Minibinder variants against a Bacillota PRD domain-containing protein

The target is a PRD domain-containing protein from Bacillota.

Target sequence: MIQEKLTVLKTANVIDEAVYQYMQEVLSVLETKELVEKSEVFMTHLAMATARQQKGESVGALDALIVEQMKAETQYEEAVAIWHELAALAPVTFHEDELAYLYLHLCTMLAED

Starting binder: MSEARRRRAERKARRLAEAIEKARQQPVGPHAGAFLGFFRRGARVIGEDLSPEEREALEELVRRYERYIEEQLAQ

All structures and binding changes here come from computational predictions for each variant, not from measurements.

The variant with p.Lys12Gly and p.Arg41Lys, set against the starting binder as template, is predicted to bind far more weakly. Binder Arg41 normally forms a salt bridge with target Glu73, hydrogen-bonds to Thr108 and rests against Cys107 and Ala111, while binder Lys12 has no consistent partner. The variant cannot be placed reliably. Lysine's shorter reach or glycine's loosening of helix 1 could be responsible.

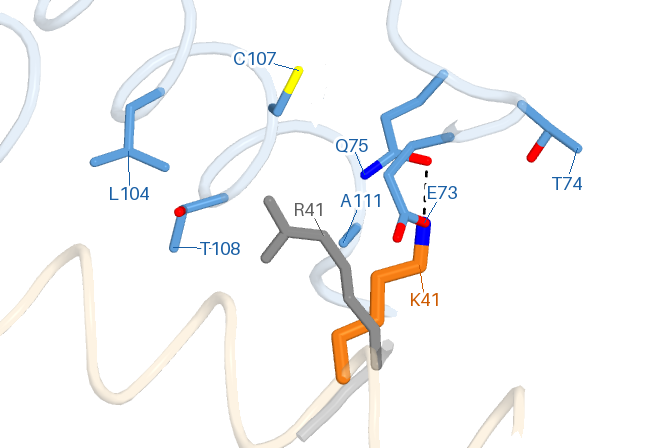
Edit p.Arg41Lys near target Glu73, Cys107, Thr108 and Ala111, with the old side chain gray, the new one orange and target residues blue. Only one of the repeated predictions is pictured each time, with dashes for its possible hydrogen bonds; a bond that most other predictions lack is treated as absent in the text.

Predicted binding with p.His31Glu and p.Ala34Arg worsens sharply. In the template, loop residue His31 lies against target Tyr101 and hydrogen-bonds to His105, while Ala34 on helix 2 meets target Leu104 and His105. No dependable binding mode remains, perhaps because charged side chains suit this patch poorly.

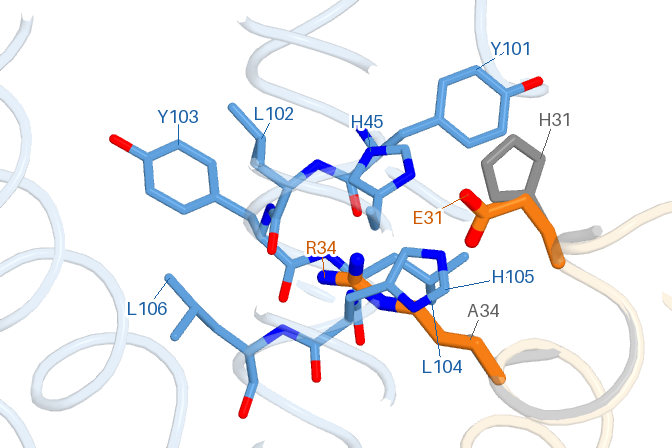
Edits p.His31Glu and p.Ala34Arg, overlaid on the template's pose, near target Tyr101, Leu104 and His105.

In terms of predicted binding, p.Lys22Arg with p.Gly42Arg makes the binder superior to the template. Arg22 keeps the salt bridge to target Asp63, and Arg42 grazes target Gln69 and Glu73, although binder Arg41 loses its Cys107 contact and Thr108 hydrogen bond. Replacing glycine may steady helix 2 and add useful positive charge, but neither edit is tested alone. This variant becomes the template.

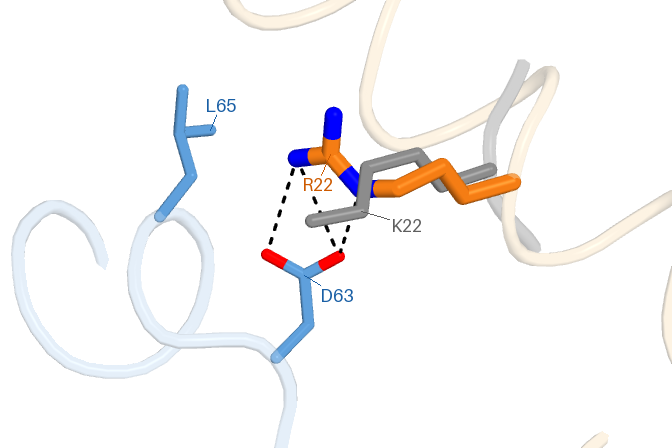
Edit p.Lys22Arg beside target Asp63 and Leu65.

Consider p.Lys12Arg with p.Arg41Val, which is expected to worsen binding greatly. Binder Lys12 only brushes target Gln69, whereas Arg41 pairs with target Glu73 and touches Ala111. The variant finds no convincing position. Valine cannot form that salt bridge, making it the likelier cause.

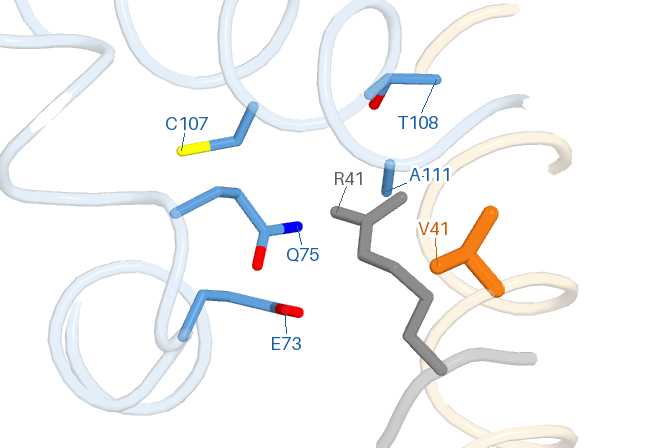
Edit p.Arg41Val beside target Glu73, Thr108 and Ala111.

When p.Phe38Tyr is introduced, the modelled complex is far weaker. Binder Phe38 sits among target Ile66, Gln69, Met70, Glu73 and Leu104, and with tyrosine the docking becomes uncertain. The only addition is a hydroxyl, which probably crowds this largely nonpolar site or is buried without a partner.

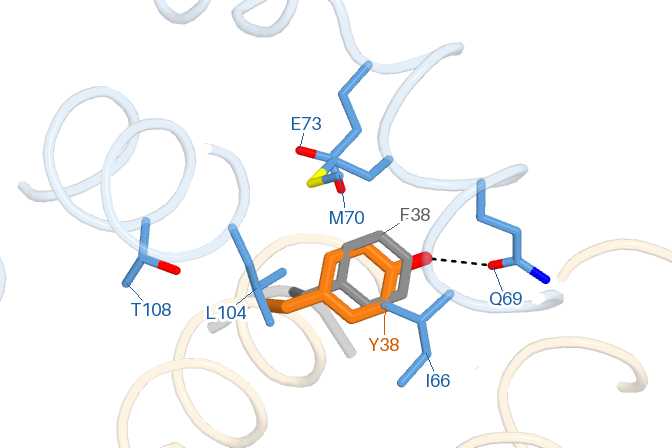
Edit p.Phe38Tyr among target Ile66, Met70 and Leu104.

Following p.Arg22Lys and p.Arg42Glu, the complex shows severely impaired predicted binding. The template's Arg22 pairs with target Asp63, and its Arg42 lies near target Glu73. The variant has no trustworthy placement. Since lysine keeps its charge and made the same salt bridge in the starting binder, suspicion falls more on glutamate approaching another acid.

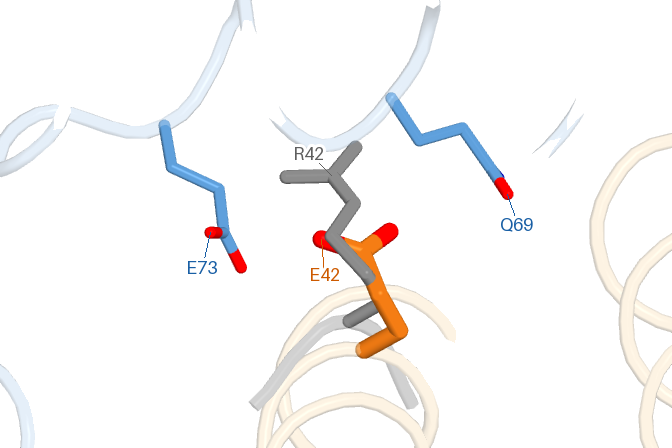
Edit p.Arg42Glu beside target Gln69 and Glu73.

The variant with p.Leu16Val and p.Arg42Glu is computed to be a weaker binder than the template. Binder position 16 skims target Gln69 either way, but Glu42 now sits close to the like charge of target Glu73. Repulsion plausibly contributes, even though binder Arg41 regains its contacts with target Cys107 and Thr108.

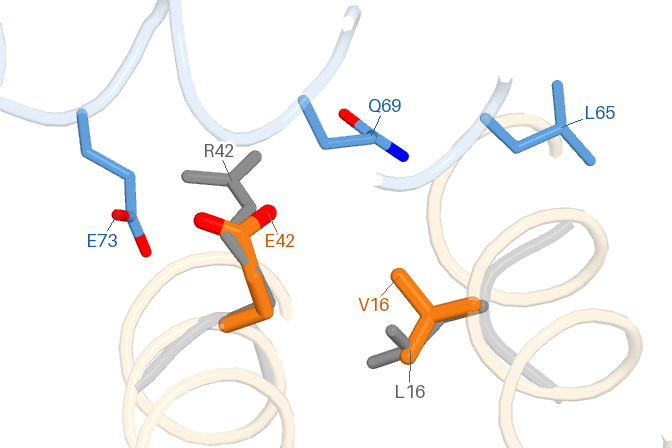
Edits p.Leu16Val and p.Arg42Glu with target Leu65, Gln69 and Glu73.

Modelled binding with p.Phe39Ile drops steeply. Phe39, on the binder's helix 2, leans on target Ile66, and the isoleucine variant has no well-defined binding mode. Hydrophobicity alone seems insufficient here. The ring's reach or flat shape may matter, either for the contact or for the binder's own fold.

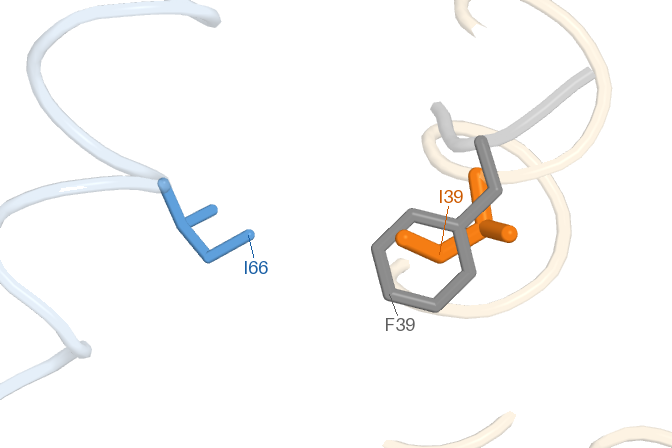
Edit p.Phe39Ile beside target Ile66.

As for p.Arg22Ile, it is predicted to make the binder far inferior to the template. The edit removes the charge that links helix 1 to target Asp63, and the binder no longer settles reliably. A branched hydrocarbon apparently cannot stand in for that salt bridge.

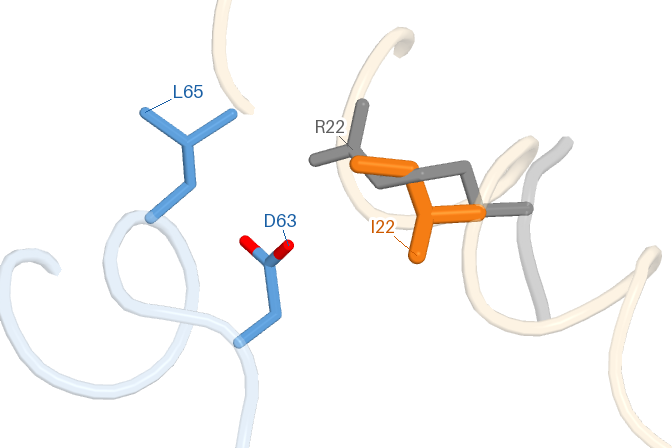
Edit p.Arg22Ile beside target Asp63 and Leu65.

Take p.Leu16Tyr with p.Gly37Thr, which worsens predicted binding. Tyr16 makes only glancing contact with target Gln69, as leucine does, while Thr37 adds packing against target Thr108. Binder Ala19 and Arg22 pick up target Leu65, but binder Ala34 loses His105. These contacts do not clearly explain the decline.

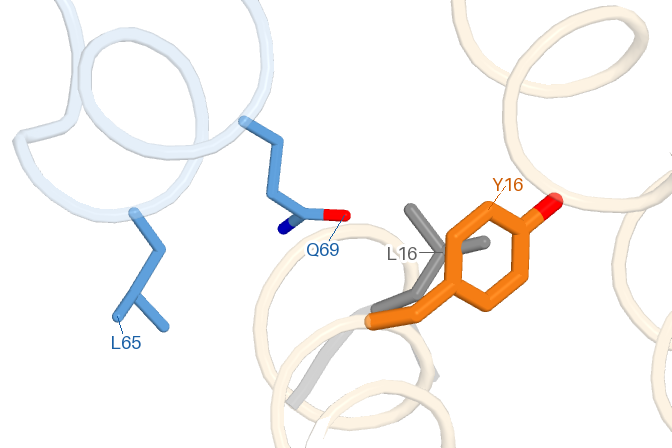
Edit p.Leu16Tyr beside target Leu65 and Gln69.

When p.Ala34Tyr and p.Phe35Tyr are introduced, the complex is expected to be much weaker. The template's Ala34 meets target Leu104 and His105, and its Phe35 lies against target Leu62, Ile66 and Leu104. No reliable arrangement emerges for the variant. A large ring at 34, a hydroxyl facing hydrocarbon at 35, or both could be the problem.

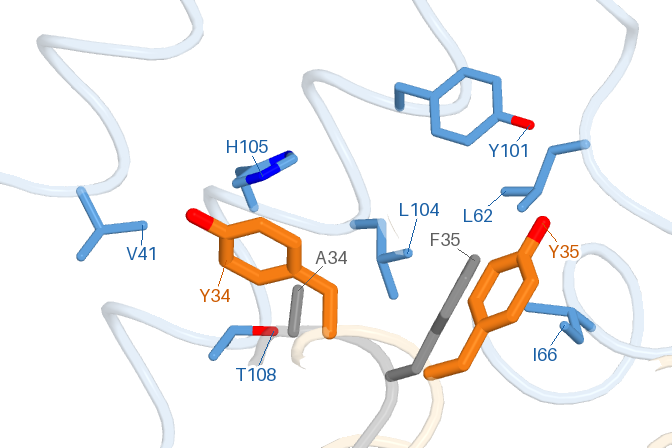
Edits p.Ala34Tyr and p.Phe35Tyr with target Leu62, Ile66, Leu104 and His105.

Following p.Phe39Glu, computed binding is greatly impaired. The ring that covers target Ile66 gives way to a carboxylate, and the binder's position becomes uncertain. Charge is costly to bury, and since isoleucine also fares badly, losing the ring itself probably matters.

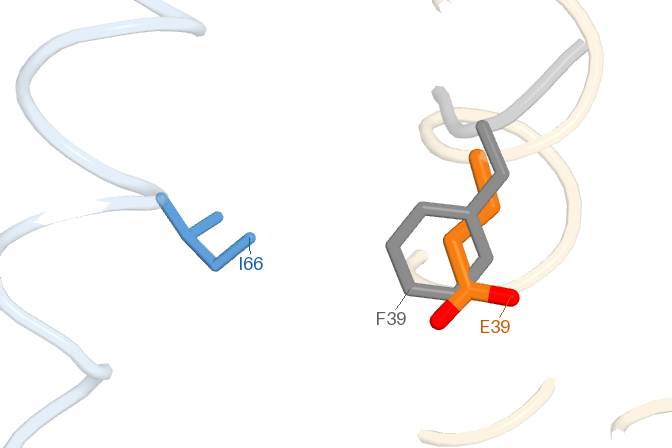
Edit p.Phe39Glu beside target Ile66.

The p.Arg41Asp variant, compared with the template, is a far weaker binder in the prediction. The salt bridge to target Glu73 becomes a close approach of two negative charges, and the Ala111 contact disappears. Binder Arg42 takes over the pairing with Glu73, and Glu18 and Arg22 gain contact with target Leu65, apparently without making up the loss.

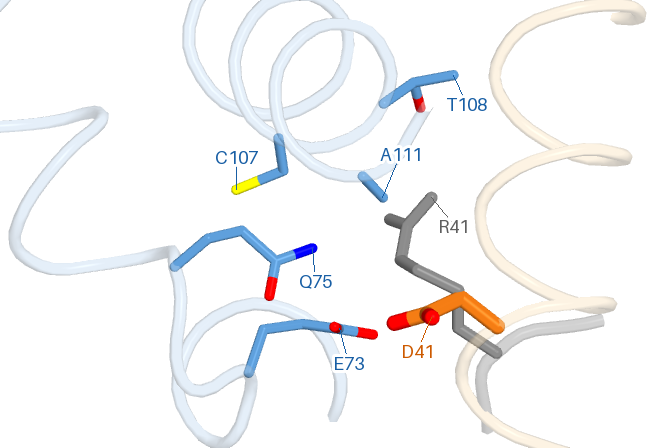
Edit p.Arg41Asp beside target Glu73, Thr108 and Ala111.

Predicted binding with p.Phe35Ile improves greatly. Phenylalanine presses against target Leu62, Ile66 and Leu104, whereas isoleucine touches them only lightly. Meanwhile, Glu18, Ala19 and Arg22 on the binder's helix 1 all gain packing against target Leu65. The smaller side chain may let that helix settle closer. This variant becomes the template.

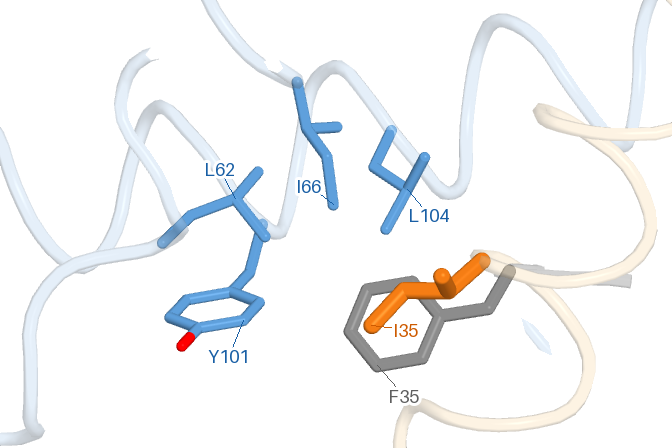
Edit p.Phe35Ile among target Leu62, Ile66 and Leu104.

For modelled binding, p.Ala34Leu with p.Phe38Leu puts the binder ahead of the template. Leu34 keeps target Leu104 and His105 and adds packing against Thr108. Leu38 gives up target Ile66 but retains Gln69, Met70, Glu73 and Leu104. Binder Arg42 now hydrogen-bonds to target Gln69 and rests on Ala72, while binder His31 loses its contact with target His45 and its hydrogen bond to His105. Enlarging one residue and trimming another a turn away may seat helix 2 better, though their effects cannot be separated. Both edits join the template.

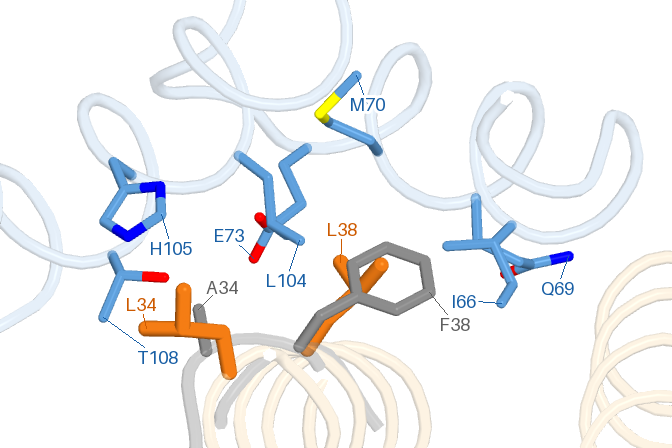
Edits p.Ala34Leu and p.Phe38Leu with target Met70, Leu104, His105 and Thr108.

Consider p.Arg22Lys with p.Arg41Gln, which is predicted to weaken binding. Lys22 preserves arginine's contacts with target Asp63 and Leu65, but Gln41 loses the salt bridge to target Glu73 and the Ala111 contact. That points to position 41, even though binder Arg42 picks up the pairing with Glu73. The template stays as it is.

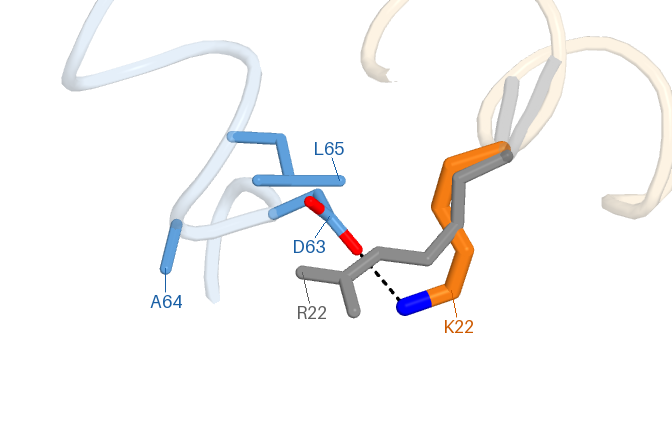
Edit p.Arg22Lys beside target Asp63, Ala64 and Leu65.

The best design overall carries p.Lys22Arg, p.Ala34Leu, p.Phe35Ile, p.Phe38Leu and p.Gly42Arg. Its interface is modelled with confidence, and it is predicted to bind far better than the starting binder.

Final sequence: MSEARRRRAERKARRLAEAIERARQQPVGPHAGLILGLFRRRARVIGEDLSPEEREALEELVRRYERYIEEQLAQ

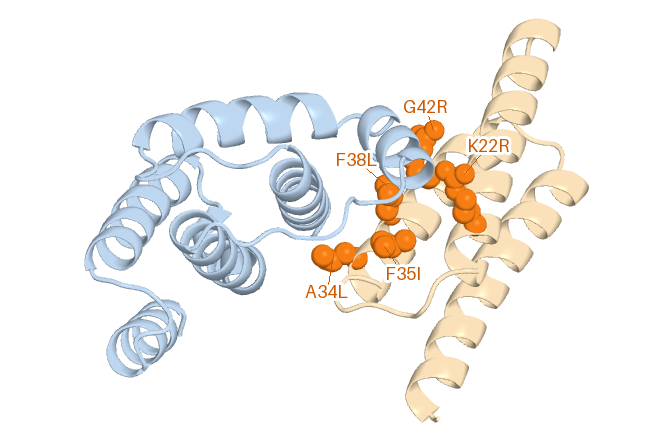
The whole final complex, with the target pale blue, the binder pale orange and side chains that differ from the start as orange spheres.

The predictions favor a nonpolar face on the binder's helix 2, fitted to target Ile66, Met70 and Leu104. That means isoleucine at 35, the clearest single gain, leucines at 34 and 38, supported only as a pair, and phenylalanine at 39. Around this face they favor positive charge, with binder Arg22 facing target Asp63 and Arg41 facing Glu73, while Arg42 hydrogen-bonds to Gln69. Binder Arg15 also pairs with target Glu68, though no variant tests it.

The predictions argue against tyrosine at binder position 38, isoleucine or glutamate at 39, isoleucine at 22 and aspartate at 41. Every other replacement of Arg41 also accompanies a loss, as do glutamate at 31 or 42, arginine at 34 and tyrosine at 34 or 35, but those warnings come from paired edits and are less certain.